# Designing an antibody Fv against a Niabella BON domain-containing protein

The target is a BON domain-containing protein from Niabella.

Target sequence: MIAFAAFVFALPACKGKSDADIKKDVDTKLATNPDFSGLTSDVKDGAVTITGTVKDDATKTAVDPAVKEVKGVKSVINEATVPPPPPPRLLQQPTA

Starting Fv, numbered sequentially along each chain: VH: QVQLKESGPGLVAPSQSLSITCTVSGFSLTKYIVNWIRQPPGKGLEWLGMINRYGSTNYNSALKSRLSITKDNSKSQVFLKMNSLQTDDTARYYCARPDEGLKSPRLLAYWGQGTLVTVSA VL: DIQMTQTTSSLSASLGDRVTISCRASHDIGYYLNWYQQKPDGTLKLLIYYAYYLYSGVPSRFSGSGSGTDYSLTISNLEQEDVATYFCQQSAKKLATFGGGTKLEIK

Predicted complex (target, then binder):
Amino acid sequence: MIAFAAFVFALPACKGKSDADIKKDVDTKLATNPDFSGLTSDVKDGAVTITGTVKDDATKTAVDPAVKEVKGVKSVINEATVPPPPPPRLLQQPTA
Amino acid sequence: QVQLKESGPGLVAPSQSLSITCTVSGFSLTKYIVNWIRQPPGKGLEWLGMINRYGSTNYNSALKSRLSITKDNSKSQVFLKMNSLQTDDTARYYCARPDEGLKSPRLLAYWGQGTLVTVSA
Amino acid sequence: DIQMTQTTSSLSASLGDRVTISCRASHDIGYYLNWYQQKPDGTLKLLIYYAYYLYSGVPSRFSGSGSGTDYSLTISNLEQEDVATYFCQQSAKKLATFGGGTKLEIK
């Protein structure tokens, strides 16, 4: 008879969040704010890297505290991008 | 230098699974995201999903239940699997990569040539 | 989801012409509008990113314009190599969506 009890004690009982669990919760947090809808997260050893696009610098700055609220997040690397301003010729009136 | 090339089965029967390999060169999969896009004949482009540098994935929600994207960094290969094929999954399938300087995961600067997959009885 | 509409599915023009291809988004996409060229053999390349900026190696006869929900690609001095289908794409959201394409032919 194979003792099933020998396999039970090998399972971790109460551990902190895995990186996959942290990513799930970060993605849920990002989904609650439509301004963050262009963002993608990745998690390694509790360090969260955010990439993708936001509309402006204020939105970019708001990402870090929102992600830090998620339990298990140890650090945030914010690589979100903001579009450059339109080229100067688009601010000029057409000439005749 | 940056190159992506798709290799797939060509013809697949309905209800079967599709497997396509994207082989990359000129860059490391540990540093760049790869996207998958398809184009049914005579139609537009549909984004399928992506895999980031750490192996995390995002999928088109309409197809999520049937898609799996994985990779092997050491072989420079990204894999697309799609289950439960229907005839309307007939398309040219592309892999594509963003430009490093722009850091936008969905801005597709480099494309493979695409591979045609026909789903037919 | 953001829907992208290119109401003109095909367009015929002469060499040397100026052509304009339109693209409309269902929601404001904040200049996150990109243009791609698909040659008849299926080859795709990025032409314009963030509505206005030419990607590396793209001829200056291509230009982009627009804001909010309405965007355009202009090709001046049309050349035979410009025979292609042109797609707009929004990259503002996780789900990147493309317009239906505009096929450009030389008559």
């Amino acid at each position: 008879m194979i003792a099933f009890a020998a396999f039970v004690f090998a399972l971790p009982a109460c551990k902190g969040k895995s990186d996959a669990d942290i990513k799930k919760d970060v993605d849920t947090k990002l989904a609650t704010n439509p301004d963050f809808s262009g963002l993608t997260s990745d998690v390694k050893d509790g360090a969260v890297t955010i990439t993708g696009t936001v509309k402006d610098d204020a939105t970019k700055t708001a990402v870090d505290p929102a992600v830090k609220e998620v339990k298990g997040v140890k650090s945030v690397i914010n690589e979100a991008t903001v579009p450059p301003p339109p080229p100067p010729r688009l601010l000029q009136q057409p000439t005749a | 230098q940056v190159q992506l090339k798709e290799s797939g089965p060509g013809l697949v029967a309905p209800s079967q699974s599709l497997s396509i390999t994207c082989t990359v060169s000129g860059f490391s999969l540990t540093k760049y995201i790869v996207n998958w896009i398809r184009q049914p004949p005579g139609k537009g482009l549909e984004w399928l999903g992506m895999i980031n540098r750490y192996g995390s994935t995002n999928y088109n929600s309409a197809l999520k239940s049937r898609l799996s994207i994985t990779k092997d960094n050491s072989k420079s290969q990204v894999f697309l699997k799609m289950n439960s094929l229907q005839t309307d999954d007939t398309a040219r399938y592309y892999c594509a990569r963003p430009d490093e300087g722009l850091k936008s995961p969905r801005l597709l600067a480099y494309w493979g040539q695409g591979t045609l997959v026909t789903v037919s009885a | 989801d953001i829907q992208m509409t290119q109401t003109t599915s095909s367009l015929s023009a002469s060499l040397g012409d100026r052509v304009t291809i339109s693209c409309r988004a269902s929601h404001d996409i904040g200049y996150y509008l990109n243009w791609y060229q698909q040659k008849p053999d299926g080859t795709l390349k990025l032409l314009i990113y963030y509505a206005y900026y030419l990607y590396s190696g793209v001829p200056s006869r291509f230009s982009g314009s627009g804001s909010g929900t309405d965007y355009s690609l202009t090709i001046s001095n049309l050349e035979q190599e410009d025979v292609a289908t042109y797609f707009c794409q929004q990259s503002a959201k996780k789900l990147a969506t493309f317009g239906g394409g505009t096929k450009l032919e030389i008559k």

All structures and binding effects described here, however plausible, are computed rather than measured.

## Design 1

Heavy-chain R53F removes a salt bridge to target E79, while light-chain Y53G removes a ring that lies against target P84 and P87 and hydrogen-bonds to the P85 backbone. Together they make predicted binding weaker. No reliable pose emerges to show which loss matters, and the starting Fv remains the running best.

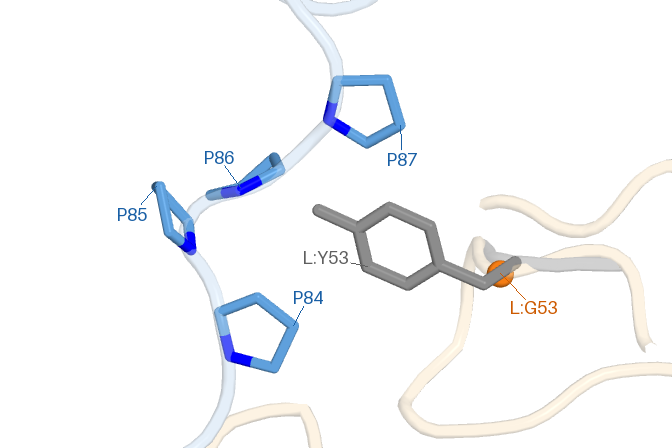
Light-chain Y53G is overlaid on the earlier pose beside target P84 to P87, with the old side chain gray, the new orange and the target blue. These views use one predicted model apiece and draw its polar contacts as dashes; only those that persist from model to model count as bonds in the text.

## Design 2

Light-chain Y31F and Y50M replace tyrosines resting on target prolines, the first on P86 and the second on P83 and P84. In summary, the prediction is a setback. The model cannot place this variant with confidence, so poorer proline packing is only a possible cause.

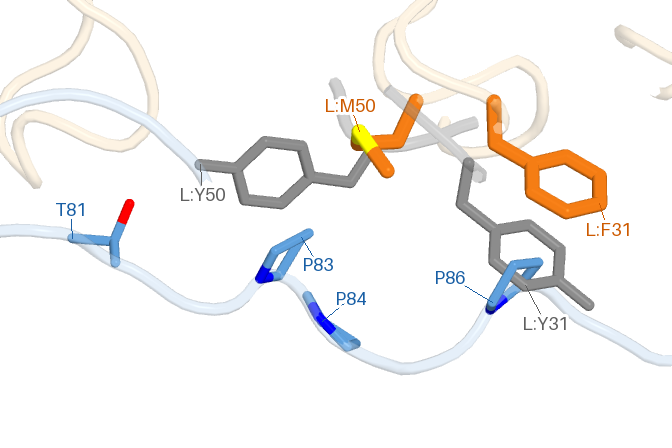
Light-chain Y50M and Y31F appear with target T81, P83, P84 and P86.

## Design 3

Heavy-chain T57I alters a residue with no lasting target contact. Light-chain Y32F takes the hydroxyl from a tyrosine that touches target T53, V54 and P83 and hydrogen-bonds to the V54 and T81 backbones. Against the target, the pair makes for a far better predicted binder, which becomes the running best.

Light-chain F32 keeps the packing without those bonds. Heavy-chain I57 grazes target K23, while heavy-chain R53 and Y54 gain backbone hydrogen bonds to target D42. A nonpolar ring may suit the site, or the heavy-chain loop may settle better; neither mutation is tested alone.

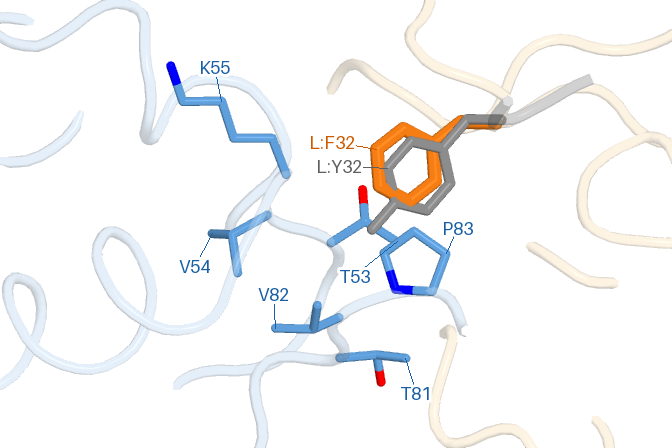
Light-chain Y32F appears with target T53, V54, T81 and P83.

## Design 4

Heavy-chain N58I changes a residue touching target T40, and light-chain Y50N removes the ring on target P83 and P84. The computed outcome is a greatly destabilized complex. Without a dependable pose, the damage cannot be assigned to either mutation.

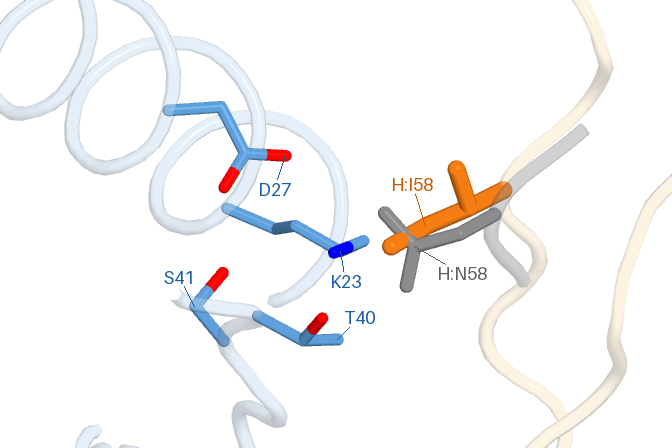
Heavy-chain N58I appears with target K23, D27, T40 and S41.

## Design 5

Light-chain G30Y and A92Y enlarge a glycine with no stable contact and an alanine that brushes target S37, G38 and T53. The variant is predicted to perform better than the running best, and replaces it.

Light-chain Y30 now lies against target K55, while light-chain Y92 covers target V54 and K55 and bonds through its backbone to T53. Among other adjustments, heavy-chain R106 gains a hydrogen bond to target T53. The rings probably fill unused space around the lysine's hydrocarbon stem.

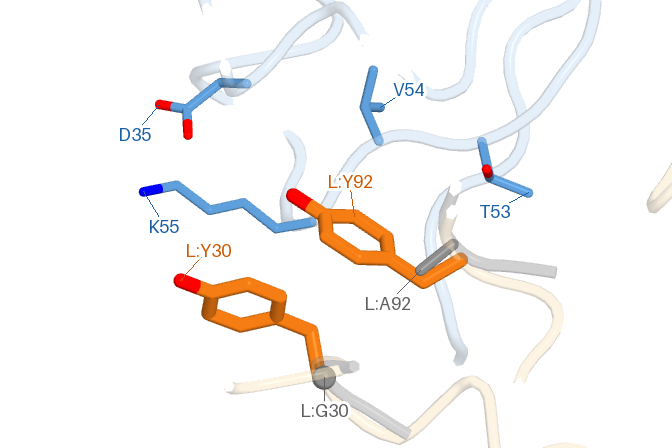
Light-chain A92Y and G30Y appear with target D35, T53, V54 and K55.

## Design 6

Heavy-chain R106K replaces an arginine hydrogen-bonded to target T53 and the G38 backbone. Light-chain F32Y restores the hydroxyl to a ring nestled among target T53, V54, T81, V82 and P83. The call for this pair is that predicted binding is down.

The lysine holds no steady contact, and the tyrosine regains its backbone bonds but packs only against target T53 and P83. Charge alone may not substitute for arginine's branched donor group, and the hydroxyl may cost more packing than it repays.

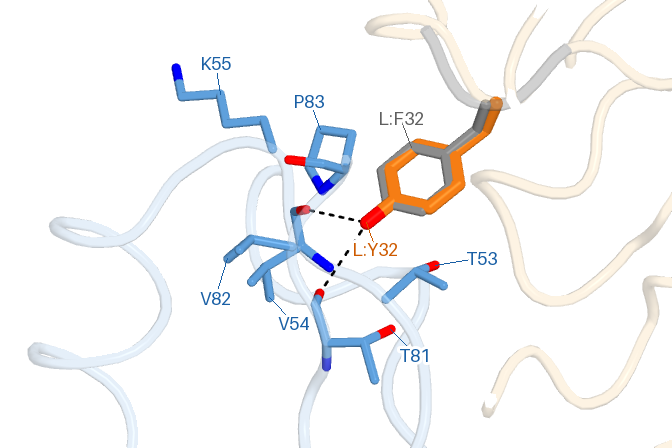
Light-chain F32Y appears with target T53, V54, T81, V82 and P83.

## Design 7

Light-chain Y53N shortens the residue spanning target P84, P85 and P87, and light-chain S91G trims one that skims target T53. These mutations make predicted binding essentially no different, so neither is kept. The asparagine only grazes target P84 and the glycine still skims T53, suggesting that this tyrosine contributes less than its contacts imply.

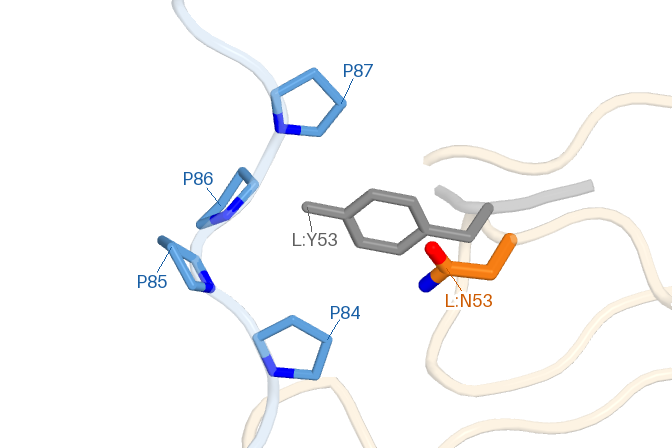
Light-chain Y53N appears with target P84 to P87.

## Design 8

Light-chain Y50N removes the ring on target P84, while light-chain S91H enlarges the serine at the edge of target T53. The predicted result amounts to a neutral change, and the running best stands.

The asparagine still touches target P84, and the histidine's backbone bonds to T53. Unless the histidine compensates, this tolerance points toward heavy-chain N58I as the problem in design 4.

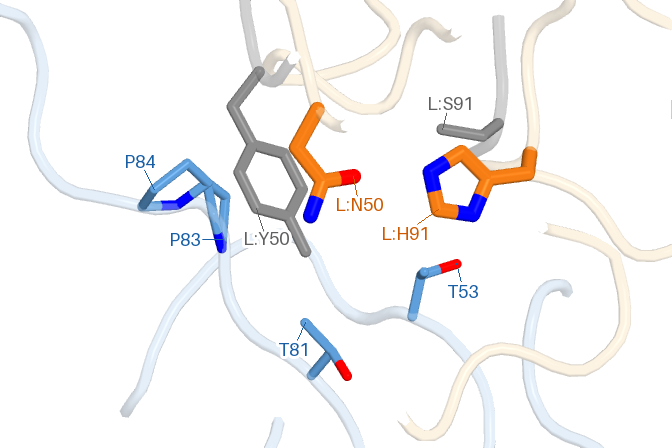
Light-chain Y50N and S91H appear with target T53, T81, P83 and P84.

## Design 9

Light-chain Y30D replaces the ring on target K55, and light-chain F32L replaces the one between target T53–V54 and T81–P83. The pair makes for a worse binder in the model.

Despite its opposite charge, the aspartate hardly reaches target K55, and the leucine retains only T53 and P83. Lost aromatic surface is a likely cause at either position.

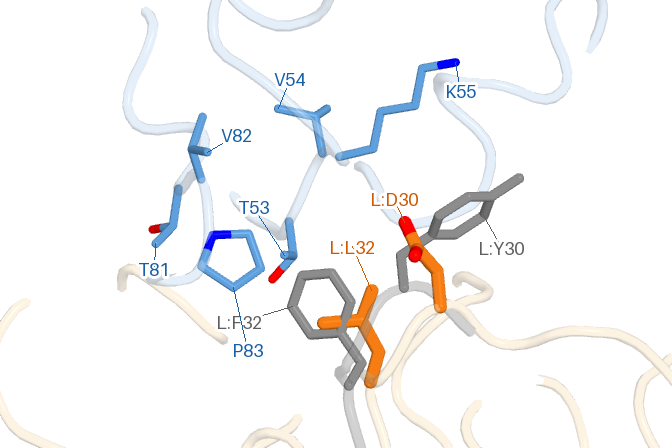
Light-chain F32L and Y30D appear with target T53 to K55 and T81 to P83.

## Design 10

Light-chain Y50N again removes the ring on target P84, now alongside light-chain Y92K, which replaces the tyrosine engaging target T53, V54 and K55. The predicted outcome is a strong destabilization of the complex.

The pose shifts, the asparagine loses contact, and the lysine bonds to target S37 and G38 instead. Since design 8 tolerates the same asparagine, losing light-chain Y92 is the likelier cause.

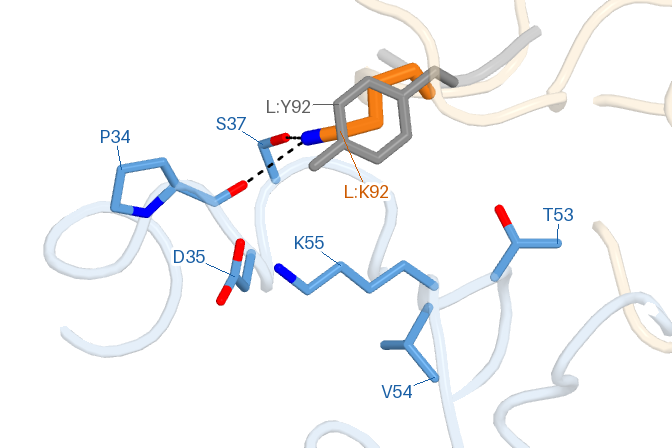
Light-chain Y92K appears with target S37, T53, V54 and K55.

## Design 11

Light-chain Y30N removes the ring on target K55, and light-chain S91R puts a long cation where serine brushes target T53. This variant is expected to perform far worse than the running best.

The arginine hydrogen-bonds to target T53, but the asparagine scarcely meets K55. The pose moves, and packing on target V82 and P84 disappears. One new bond apparently cannot offset the disturbed fit.

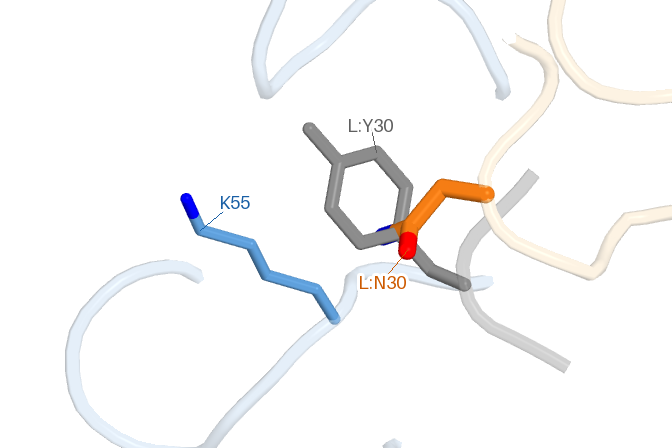
Light-chain Y30N appears with target K55.

## Design 12

Light-chain Y30E puts an acid in place of the ring on target K55, while light-chain K93N replaces a lysine that touches and hydrogen-bonds to target S37. Here the call is that computed binding is sharply down.

The glutamate lies near target D35, where like charges probably repel, and the asparagine touches S37 without the bond. A nearby lysine need not make a site welcoming to acids.

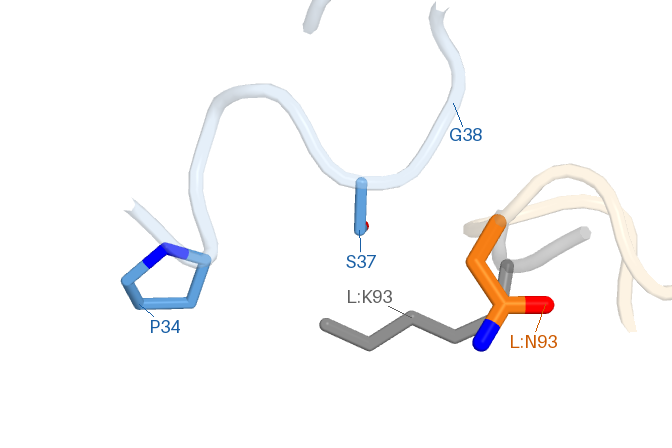
Light-chain K93N appears with target P34, S37 and G38.

## Design 13

Heavy-chain Y54F removes the hydroxyl from a ring against target D42 and T49, and heavy-chain L102I reshapes a residue without persistent contact. The mutations make predicted binding stronger, and both are carried forward.

The phenylalanine keeps the same partners and the isoleucine gains none, so the contacts do not explain the gain. Sparing a hydroxyl the cost of shedding water is one possibility.

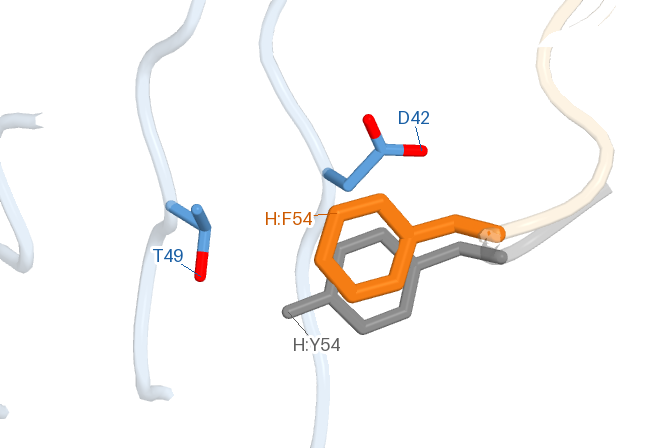
Heavy-chain Y54F appears with target D42 and T49.

## Design 14

Heavy-chain R53Y gives up the salt bridge to target E79, and light-chain Y31F alters the ring on target P83 and P86. In sum, the model reports a setback.

The new tyrosine merely brushes target T49, T51 and E79, and the phenylalanine keeps only P86. The lost charge pair would also fit design 1, but light-chain Y31F features in design 2, so either could be responsible.

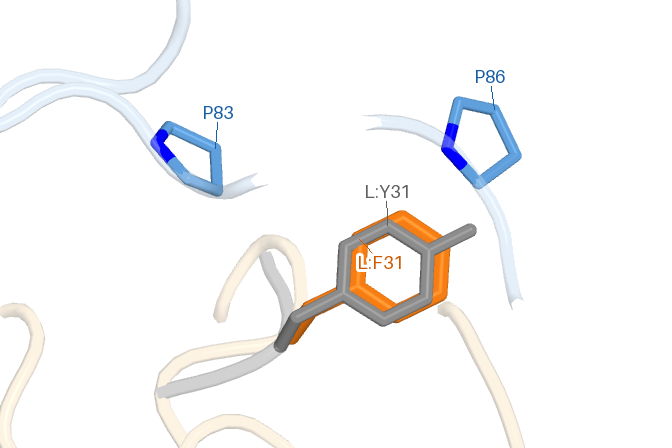
Light-chain Y31F appears with target P83 and P86.

## Design 15

Light-chain F32W enlarges the ring between target T53–V54 and T81–P83, and light-chain Y53K replaces the tyrosine along target P84, P85 and P87. They make for an essentially unchanged predicted binder and are not retained.

Tryptophan preserves most of the packing and bonds to the target V54 backbone, while lysine touches only P84. The site seems able to accommodate a larger aromatic.

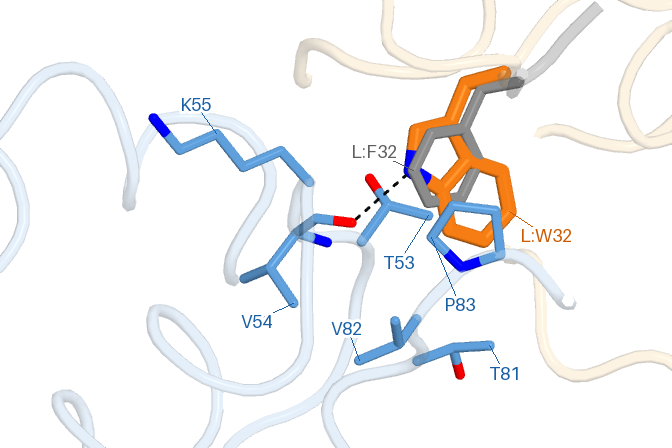
Light-chain F32W appears with target T53, V54, T81, V82 and P83.

## Design 16

Light-chain Y31M replaces the ring on target P83 and P86, and light-chain Y52L replaces the one on target P86, P87 and L90. The modelled outcome leaves the complex about as stable as before, and the running best stays.

Methionine just reaches target P83, while leucine holds P86 and P87. This proline stretch appears to accept aliphatic partners too.

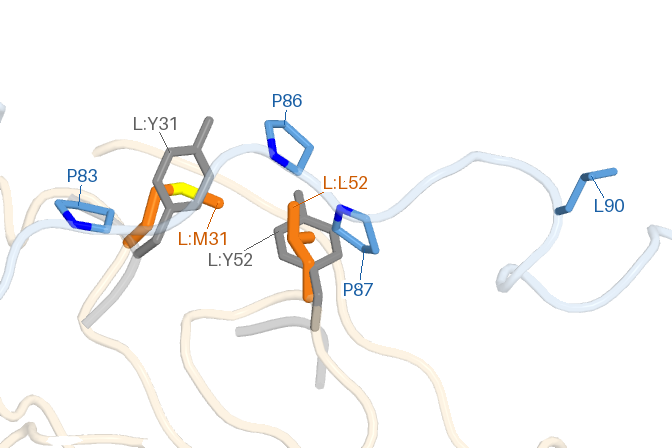
Light-chain Y52L and Y31M appear with target P83, P86, P87 and L90.

## Design 17

Heavy-chain I33V and light-chain L95H change residues that make no sustained target contact. The variant performs better than the running best in the prediction and takes its place.

Neither new residue engages the target. Light-chain K94 gains contact with target S37 and light-chain Y52 loses target L90, which hardly explains the gain; an indirect effect on loop shape is possible.

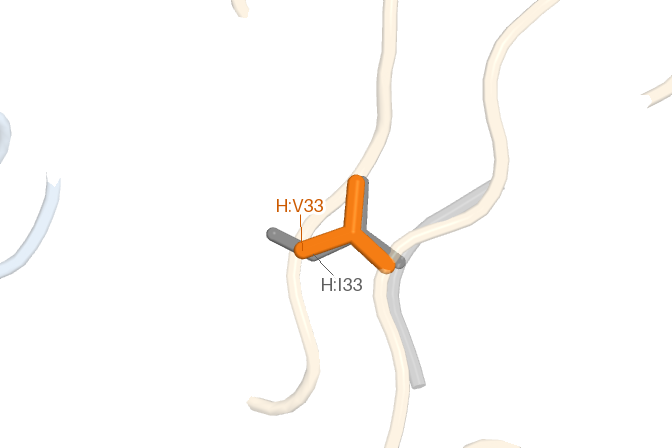
Heavy-chain I33V appears with no target residue close enough to draw.

## Design 18

Light-chain Y50S shrinks a residue now against target T81, P83 and P84. Light-chain K94H replaces a lysine that runs along target S37 to L39 and bonds to the L39 backbone. The call is that predicted binding is flat, and neither mutation is kept.

Serine retains only target P84, while histidine keeps G38 and L39, loses S37 and adds a hydrogen bond to T40. Gains and losses may cancel.

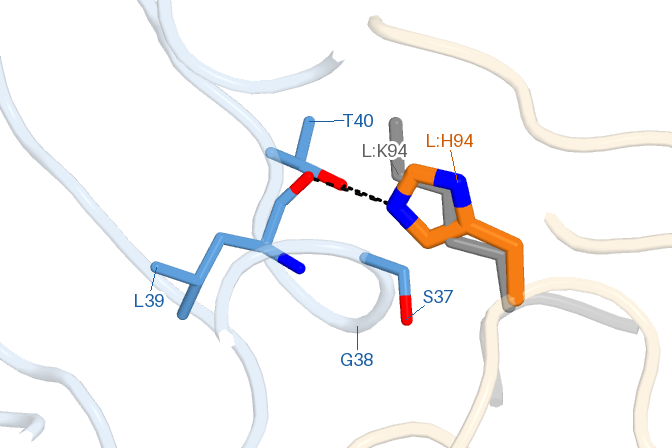
Light-chain K94H appears with target S37 to T40.

## What the predictions favor

The overall best is design 17, predicted to bind far better than the start. It carries heavy-chain I33V, Y54F, T57I and L102I, with light-chain G30Y, Y32F, A92Y and L95H.

Final sequence: VH: QVQLKESGPGLVAPSQSLSITCTVSGFSLTKYVVNWIRQPPGKGLEWLGMINRFGSINYNSALKSRLSITKDNSKSQVFLKMNSLQTDDTARYYCARPDEGIKSPRLLAYWGQGTLVTVSA VL: DIQMTQTTSSLSASLGDRVTISCRASHDIYYFLNWYQQKPDGTLKLLIYYAYYLYSGVPSRFSGSGSGTDYSLTISNLEQEDVATYFCQQSYKKHATFGGGTKLEIK

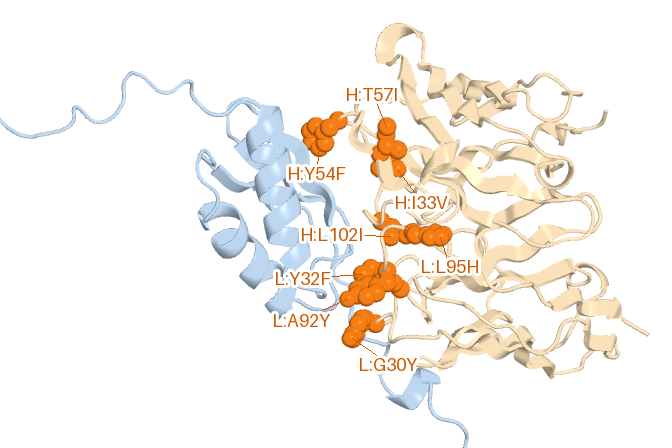
The final complex shows the target in pale blue and the binder in pale orange, with side chains changed from the start as orange spheres.

Because the mutations come in pairs, preferences at single positions are inferences. The predictions chiefly favor aromatic packing around target T53–K55 and T81–P83: tyrosines at light-chain 30 and 92, and phenylalanine, or perhaps tryptophan, at light-chain 32. Light-chain 50, 52 and 53, facing the target's prolines, accept several nonaromatic replacements.

On the heavy chain, the favored design has F54 against target D42 and T49, surrounded by polar anchors. Heavy-chain R53 pairs with target E79, heavy-chain N52 and S56 with target D42, heavy-chain N58 with target T40, and heavy-chain R106 with target T53. Positions without direct contact also merit testing.

The predictions disfavor designs that replace either of those arginines or heavy-chain N58, put an acid or small polar residue at light-chain 30, or bring a long cation to light-chain 91 or 92. Extra hydrogen bonds bring no predicted gain where they come at the expense of the central aromatic packing.